Q: How does an antibody fit a surface where acidic and basic side chains mingle with exposed loop backbone and scattered hydrophobic residues? That is the problem posed by this phage tail assembly protein from Gammaproteobacteria.

The target sequence, possibly a single domain, is MMTTEITLDHPIEHNGEMINTLHMRRPKVKDMMRVQQLNAAKTAEQREAKMFINLCEITPEFLEEMDMADYFKLQQAYSGFLPSRSQLQEN

The starting antibody Fv is VH: QVQLQQSDAELVKPGASVKISCKASGYNITSFTMHWVKQKPEQGLEWIGYIDPYDGNTKYNEKFKGKATLTADKSSSTAYMQLNSLTSEDSAVYFCKMSLLDYWGQGTTLTVSS VL: DIVMTQSQKFMSTSLGNRVSVTCKASQNVRHSFAWFQQKPGQSPKTLIYSVEFRKSGVPDRFTGSGSGTDFTLTINNVQSEDLAEYFCQQSYSLPRTFGGGTKLEIK

Co-folded model of the target and the binder:
């Protein structure tokens, strides 16, 4: 199983538990398709948030409580799974 | 792969104590809280409590305070639940479960028989 | 304590049918709500978390819906392997509480 561990700089007490660490699953195309189709998210930001809820198996309420610096770590972890377009050779 | 392996079934007499173990492999046990759940035949599931193995912090369902004691050993990646002063009402299957991820132990059947 | 109520203890259906299992929470649990499947002799397995999100590996025929206090697990095109007991759970407050379960039988 491919996951990336994200240690929170700003741990959250959520629903009676202290949460210090999240785990993000390696995304697959079907994860993206499900978020786009099943959740009817309107903006890129809303789709991104639902993707993180899906990959980290958290709630929207948890995500709303996160420090923005820790949210940035989720963004960095997600991008680390994907090659950049500029890294690919063109013919 | 994450796996939670629980100790074997126990047959004990009323008044005894038992200690059920739950060994985690494939992940650092300190990354998740460990929850314990009781299931009696023909009844639902009851949450017993959790332990955070990182610092030993625990929370208990009020119904199980004094009945259950949760501990953890970071070095062996093992969580423990001790059940005291056993009665026939404690006969059940007991599960450990990691928070946030869907990893359940296989269950430990406890039979308290007079 | 938040009481989770599954009013139907037993349901019977035929292969290929659509069934809905319901669960009512005594208080608003936001999105801190999950559905579990337990087959005979096995540990529970999470099907749906955060109301509507399927766990990895769960077939698309399982869908979750609802809001706050009223939740539904829908199983489309029921298969023989869906013979199981289905439990809801809230994780909004301590103690965590489960519904009483709904046993699905397939004729």
């Amino acid at each position: 199983m491919m996951t990336t561990e994200i240690t929170l700089d700003h741990p959250i007490e959520h629903n009676g538990e202290m949460i210090n660490t999240l785990h993000m699953r390696r995304p697959k195309v079907k994860d993206m398709m499900r978020v786009q189709q099943l959740n009817a998210a309107k903006t890129a930001e809303q789709r991104e948030a639902k993707m993180f809820i899906n990959l980290c198996e958290i709630t929207p309420e948890f995500l709303e409580e996160m420090d923005m610096a820790d949210y940035f770590k989720l963004q960095q972890a997600y991008s680390g799974f994907l090659p950049s377009r500029s890294q690919l050779q063109e013919n | 792969q994450v796996q939670l392996q629980q100790s074997d079934a126990e047959l004990v007499k009323p008044g005894a104590s038992v200690k059920i173990s739950c060994k985690a492999s494939g992940y650092n046990i300190t990354s998740f809280t460990m929850h314990w759940v009781k299931q009696k035949p023909e009844q639902g599931l009851e949450w017993i409590g959790y332990i955070d193995p990182y610092d030993g912090n625990t929370k208990y369902n009020e119904k199980f305070k004094g009945k259950a004691t949760l501990t953890a050993d970071k070095s062996s990646s093992t969580a423990y639940m001790q059940l005291n002063s056993l009665t026939s009402e404690d006969s059940a299957v007991y599960f450990c479960k990691m928070s946030l991820l869907d990893y359940w132990g296989q269950g430990t059947t406890l039979t308290v028989s007079s | 304590d938040i009481v989770m109520t599954q009013s139907q203890k037993f349901m019977s259906t035929s292969l290929g049918n659509r069934v809905s299992v319901t669960c009512k929470a005594s208080q608003n649990v936001r999105h801190s709500f999950a559905w579990f499947q337990q087959k005979p002799g096995q540990s529970p397995k999470t099907l749906i978390y955060s109301v509507e999100f399927r766990k990895s590996g769960v077939p698309d025929r399982f869908t979750g819906s609802g809001s706050g206090t009223d939740f539904t697990l829908t199983i489309n095109n029921v298969q023989s392997e869906d013979l199981a007991e289905y439990f809801c759970q809230q994780s909004y407050s301590l103690p965590r509480t489960f519904g009483g379960g709904t046993k699905l039988e397939i004729k």

A: It needs complementary charges, well-placed hydrogen bonds and close packing, all in one pose. The structures here are models, and every effect on binding is an estimate that no experiment has checked. Numbering runs sequentially along each chain, rather than by an antibody scheme.

Q: What happens in the first round, with light-chain S32P and L94Y?

A: The pair is predicted to destabilize the complex severely, leaving no reliable pose. Originally, S32 in CDR-L1 hydrogen-bonds to target N15, and L94 in CDR-L3 rests against target G16. Proline lacks the hydroxyl and tyrosine may crowd the loop, but either could be responsible.

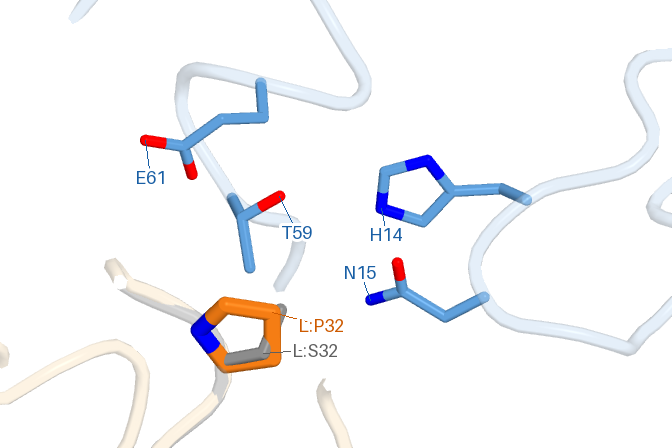
Light-chain S32P, overlaid on the earlier pose near target N15, with the old side chain gray, the new one orange and target residues blue. In every panel, a dashed line is a polar contact in that particular model; the description keeps to bonds found in a majority of the models.

Q: And heavy-chain Y50D, in CDR-H2?

A: Predicted affinity decreases sharply. Tyrosine hydrogen-bonds to the backbone of target G16 and packs against target E17. Aspartate loses both contacts and brings a negative charge close to E17, which probably repels it.

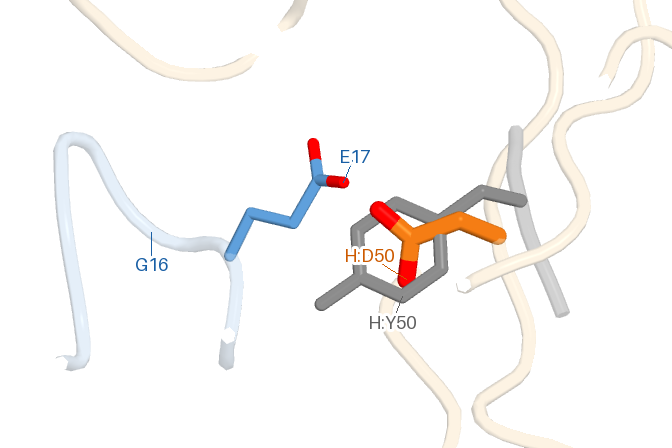
Heavy-chain Y50D beside target G16 and E17.

Q: What about light-chain R96K, in CDR-L3?

A: The calculation disfavors it. Lysine keeps the salt bridge to target E17 but loses arginine's hydrogen bond to the backbone of target N15. Arginine's branched tip can serve both partners, so charge alone seems insufficient. The starting design remains the current lead.

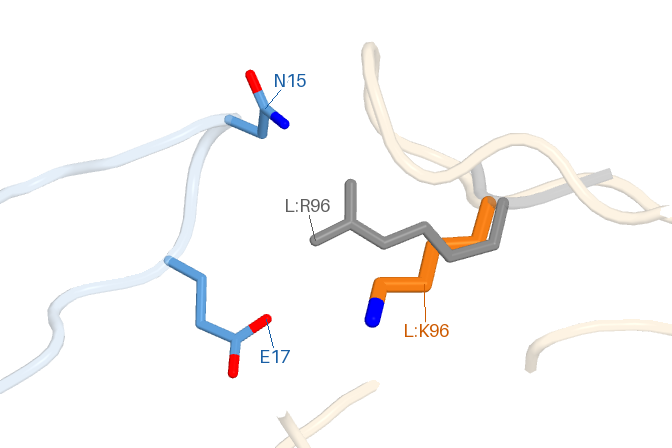
Light-chain R96K with target N15 and E17.

Q: How does heavy-chain L101P fare, in CDR-H3?

A: It is predicted to stabilize the complex and becomes the current lead. Leucine only grazes target E57, whereas proline packs against target H23, and light-chain R96 gains packing on target N15. The ring may also steady the loop in a suitable shape.

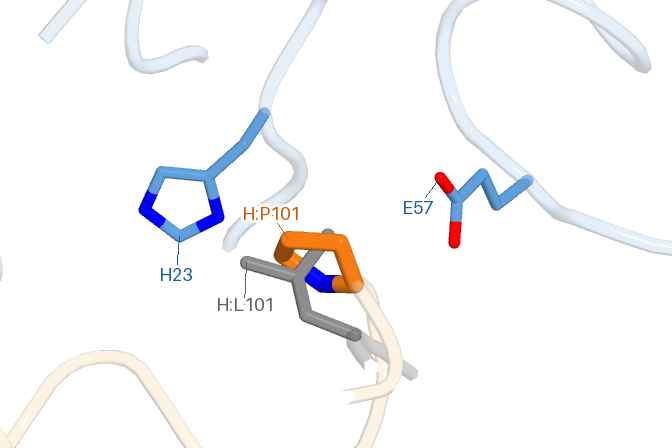
Heavy-chain L101P with target H23 and E57.

Q: With that proline in place, what does light-chain H31R do?

A: The predicted effect is strongly negative, and the model finds no dependable pose. This CDR-L1 histidine packs against target P60 and E61 and hydrogen-bonds to E61. A positive charge looks attractive beside glutamate, but the compact ring's fit may matter more.

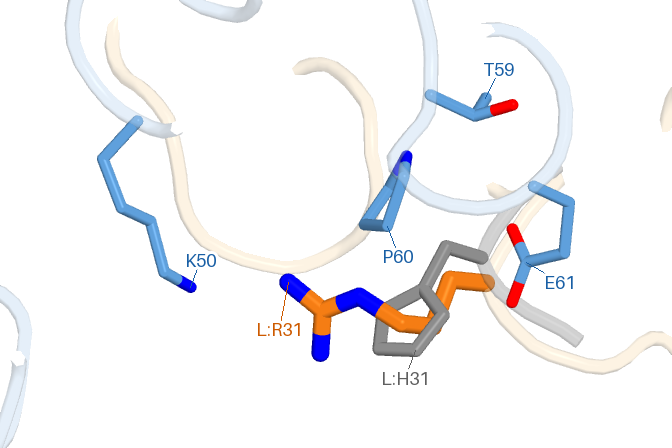
Light-chain H31R overlaid on the earlier pose near target P60 and E61.

Q: What follows from heavy-chain Y27L, in CDR-H1?

A: Predicted affinity is essentially unchanged, so the current lead keeps tyrosine. Leucine still touches target H23 but gives up packing on target M1 and a hydrogen bond to target T3. Elsewhere, heavy-chain F32 loses target H23 and light-chain D60 loses its salt bridge to target R34. The contacts do not explain why this costs so little.

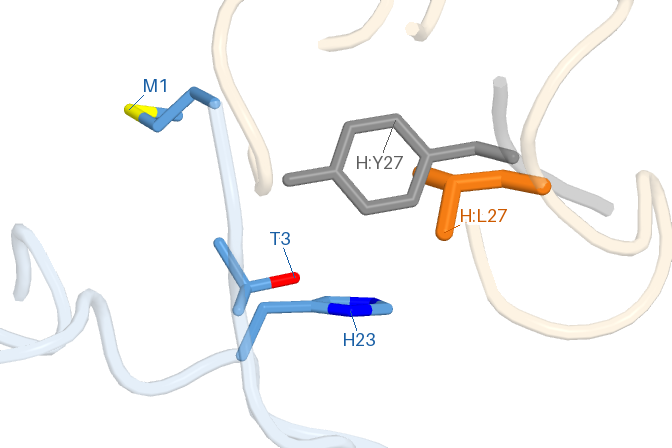
Heavy-chain Y27L with target M1, T3 and H23.

Q: Suppose heavy-chain S31R is combined with light-chain R96K?

A: Together they are strongly disfavored. In CDR-H1, serine's hydrogen bond to target E5 and packing on target T21 give way to arginine packing and forming a salt bridge with E5. Lysine at light-chain 96 again loses target N15. That substitution is unfavorable alone, so the share due to S31R is uncertain.

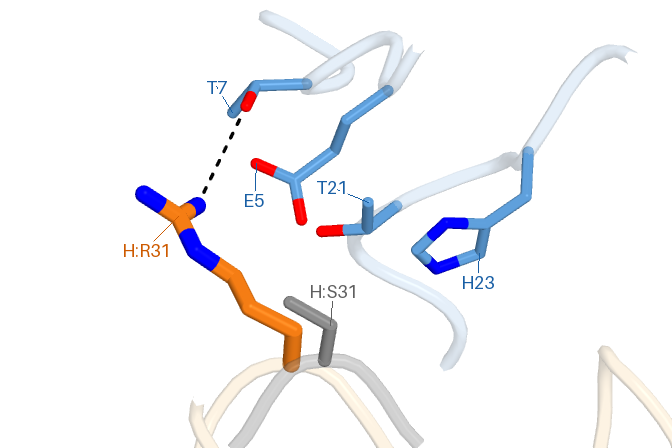
Heavy-chain S31R near target E5, T21 and H23.

Q: What of heavy-chain F32L with light-chain H31P?

A: Predicted affinity falls steeply, with no trustworthy pose. In the current lead, heavy-chain F32 in CDR-H1 packs on target H23, and light-chain H31 engages target P60 and E61. Both substitutions remove an aromatic ring, and proline also cannot donate histidine's hydrogen bond. Their effects cannot be separated.

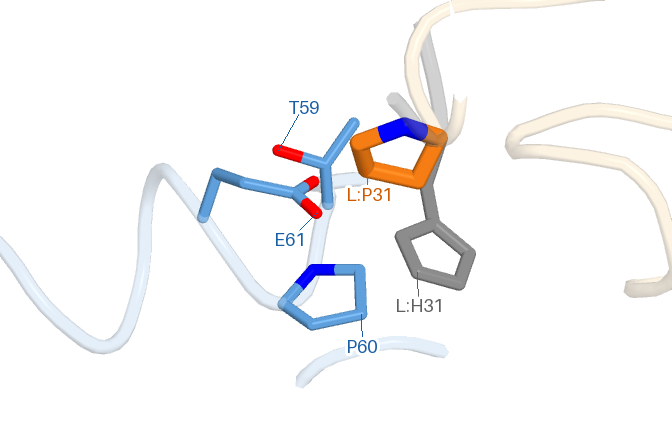
Light-chain H31P overlaid on the earlier pose near target T59, P60 and E61.

Q: And heavy-chain S31D with L100P?

A: This pair is predicted to destabilize the complex. Aspartate keeps the packing on target T21 and hydrogen-bonds to target H23, but now faces the like charge of target E5. In CDR-H3, leucine packs against target I19 and I58, while proline merely brushes target E57. Repulsion and lost hydrophobic contact could both contribute.

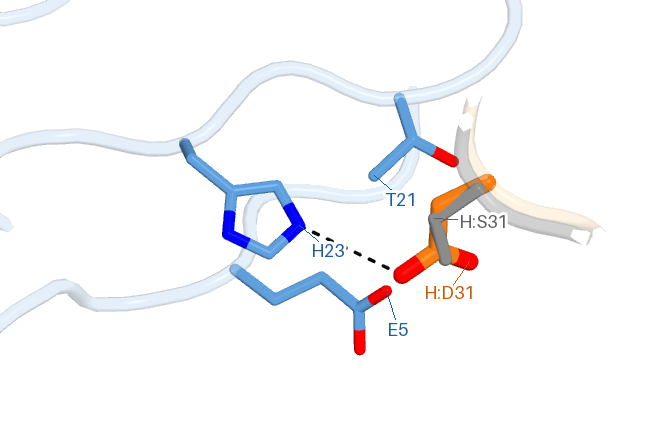
Heavy-chain S31D with target E5, T21 and H23.

Q: How do light-chain S32H and L94V compare with the current lead?

A: The calculation disfavors them heavily and yields no reliable pose. Histidine may be too bulky where serine hydrogen-bonds to target N15, and valine may fall short of target G16, which leucine reaches. Neither is tested alone.

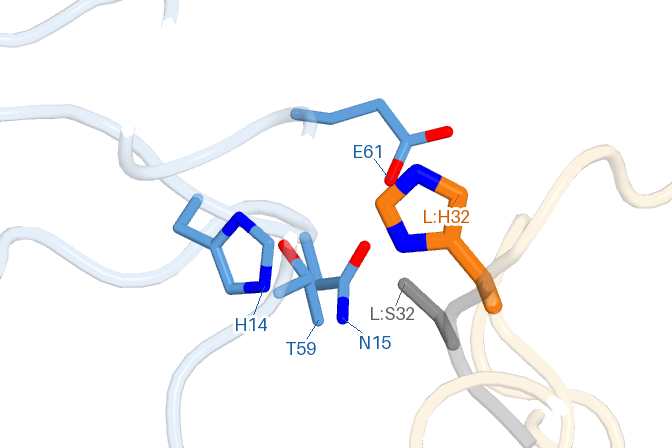
Light-chain S32H near target H14 and N15.

Q: What happens with heavy-chain P101L and light-chain R30G?

A: Predicted affinity decreases. The restored leucine gives up proline's packing on target H23, and glycine in CDR-L1 loses nearly all of arginine's contact with target E61. The result agrees with the earlier preference for proline, leaving glycine's own effect unclear.

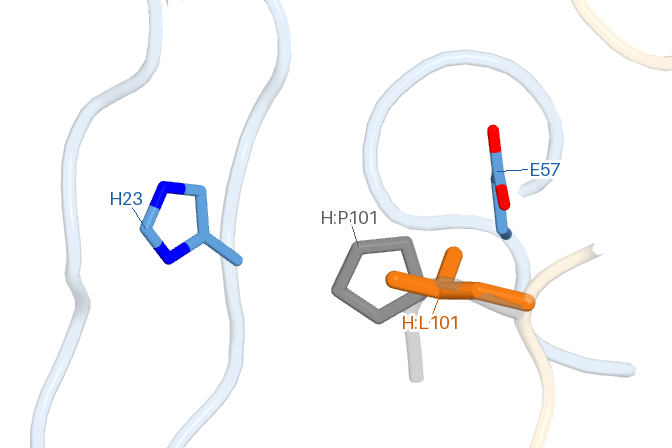
Heavy-chain P101L with target H23 and E57.

Q: What about heavy-chain Y50H with light-chain S50R?

A: A large destabilization is predicted, and the pose becomes unreliable. Histidine is shorter than tyrosine and may miss the backbone of target G16. In CDR-L2, serine sits against target T59, where arginine may lack room. Either could account for the result.

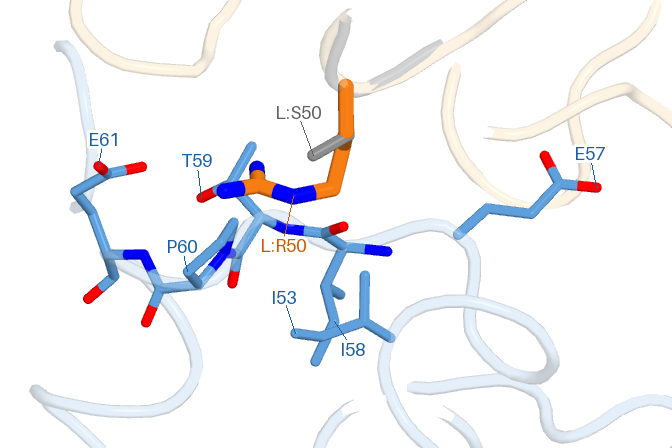
Light-chain S50R overlaid on the earlier pose near target I58 and T59.

Q: And light-chain H31R together with S50G?

A: The predicted effect is strongly negative, again without a credible pose. Arginine replaces the ring against target P60 and E61, while glycine removes the side chain touching target T59. H31R alone has a similar outcome, so this says little about glycine.

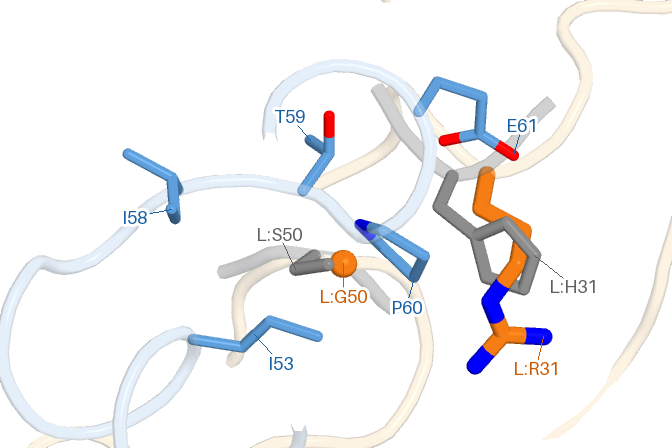
Light-chain H31R and S50G overlaid on the earlier pose near target T59, P60 and E61.

Q: How does heavy-chain Y50F with light-chain K55D turn out?

A: Predicted affinity drops sharply, and no pose is convincing. Phenylalanine lacks the hydroxyl for bonding to the backbone of target G16. In CDR-L2, K55 forms a salt bridge with target E57, which aspartate would be expected to repel. Both are plausible causes.

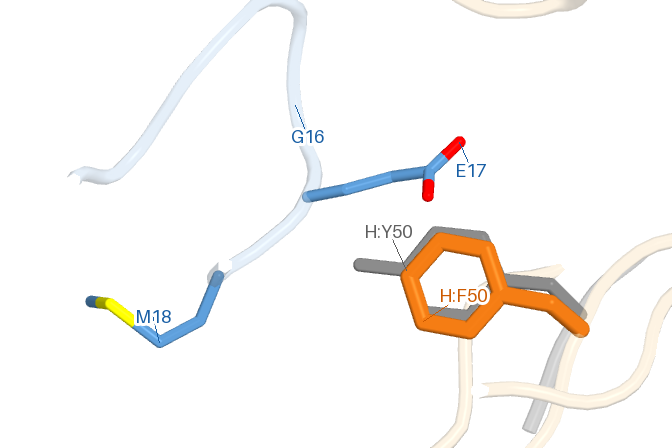
Heavy-chain Y50F overlaid on the earlier pose near target G16 and E17.

Q: What does light-chain H31K do alone?

A: It is strongly disfavored, with no dependable pose. Like arginine, lysine offers a flexible, positive side chain in place of the ring against target P60 and E61. Every replacement tried here fares poorly, suggesting that histidine's shape and hydrogen bond matter together.

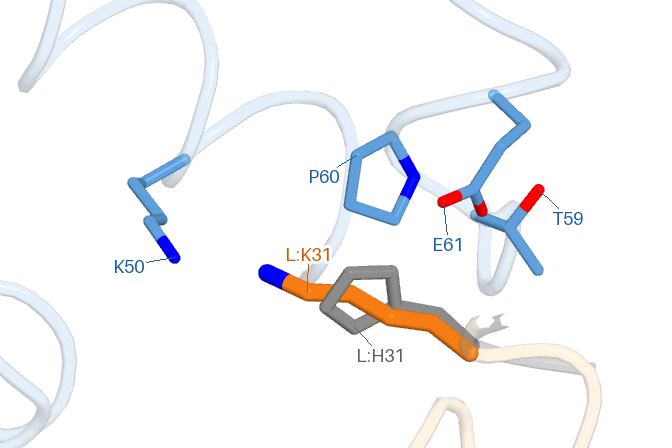
Light-chain H31K overlaid on the earlier pose near target P60 and E61.

Q: And light-chain Y92F with R96N, both in CDR-L3?

A: They are predicted to destabilize the complex greatly. Either aromatic residue at 92 scarcely touches target N15. Asparagine at 96 hydrogen-bonds to N15 but loses the salt bridge to target E17, and light-chain S32 also loses its bond to N15. The missing salt bridge is a likely cause, though it is not isolated.

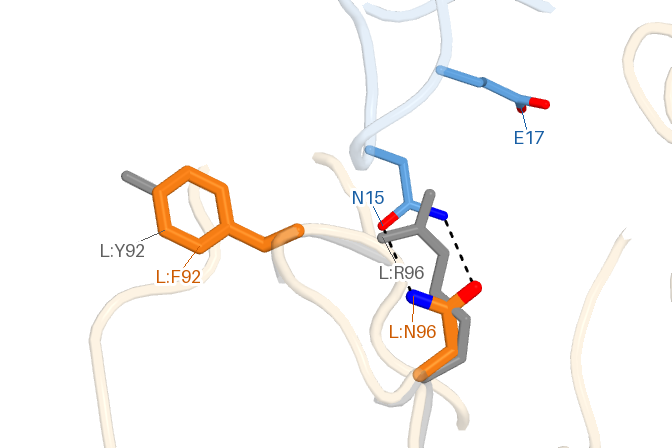
Light-chain R96N and Y92F with target N15 and E17.

Q: What comes of light-chain R30K with R54Q?

A: Predicted affinity increases, and both enter the current lead. Lysine packs on target E61 as arginine does. In CDR-L2, R54 sits near the like charge of target R34, whereas glutamine hydrogen-bonds to it. Light-chain Y49 also gains packing on target N54. Relieved repulsion is a reasonable explanation, although the gain belongs to the pair.

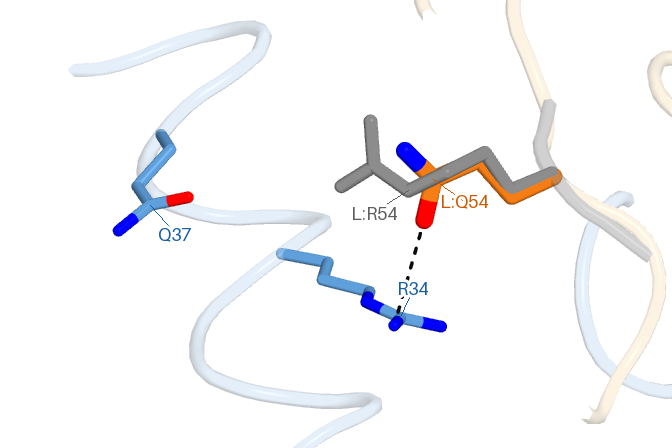
Light-chain R54Q with target R34 and Q37.

Q: What about heavy-chain Y54K with light-chain F53Y?

A: The predicted effect is positive, and both are kept. Heavy-chain 54, in CDR-H2, hardly touches target N20 before or after. Light-chain 53, in CDR-L2, keeps its packing on target L38, I53 and N54. Elsewhere, heavy-chain Y103 gains packing on target M1, and the backbone of light-chain V58 hydrogen-bonds to target R34. A subtle repositioning may help, but the substituted residues' own contacts do not explain the gain.

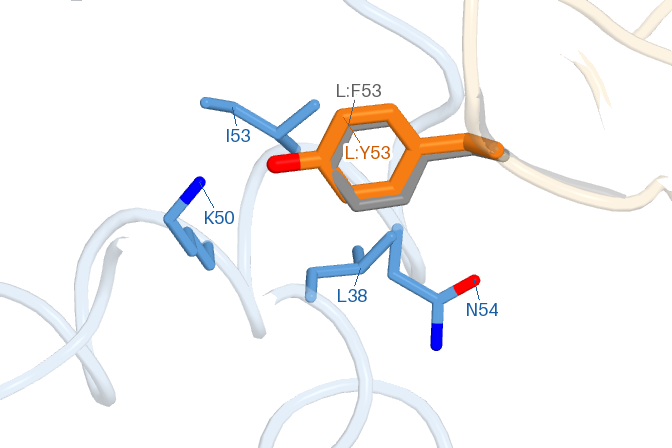
Light-chain F53Y with target L38, K50, I53 and N54.

Q: Which design comes out best overall?

A: The one carrying heavy-chain Y54K and L101P with light-chain R30K, F53Y and R54Q. The calculation favors it far above the start, and its modeled interface is confident.

Its sequence is VH: QVQLQQSDAELVKPGASVKISCKASGYNITSFTMHWVKQKPEQGLEWIGYIDPKDGNTKYNEKFKGKATLTADKSSSTAYMQLNSLTSEDSAVYFCKMSLPDYWGQGTTLTVSS VL: DIVMTQSQKFMSTSLGNRVSVTCKASQNVKHSFAWFQQKPGQSPKTLIYSVEYQKSGVPDRFTGSGSGTDFTLTINNVQSEDLAEYFCQQSYSLPRTFGGGTKLEIK

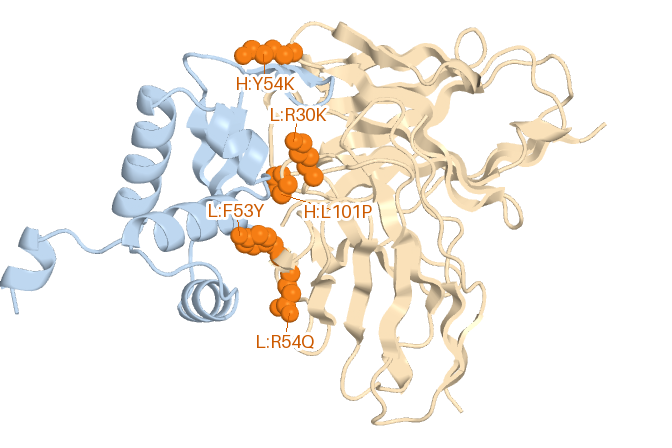
The final complex, with the target pale blue, the binder pale orange and side chains that differ from the start as orange spheres.

Q: So what does this target want from a binder?

A: Around target N15, G16 and E17, the predictions favor precise polar contacts: arginine at light-chain 96 and tyrosine at heavy-chain 50, supported in the model by heavy-chain T33 and H35 and light-chain S32. At target P60 and E61, they favor histidine at light-chain 31.

For packing, they favor proline at heavy-chain 101 against target H23. The best design also keeps heavy-chain L100 against target I19 and I58, an aromatic ring at light-chain 53 against target L38 and I53, and small serines at heavy-chain 31 and light-chain 50. Light-chain K55 pairs with target E57, while neutral light-chain Q54 and acidic D60 meet target R34. Evidence for these latter choices comes from paired substitutions or modeled contacts alone.

The predictions argue against an acidic residue beside target E17, and probably against like charges near target E5, E57 and R34. They also disfavor trading a well-fitted side chain for a long positive one simply because a glutamate is nearby.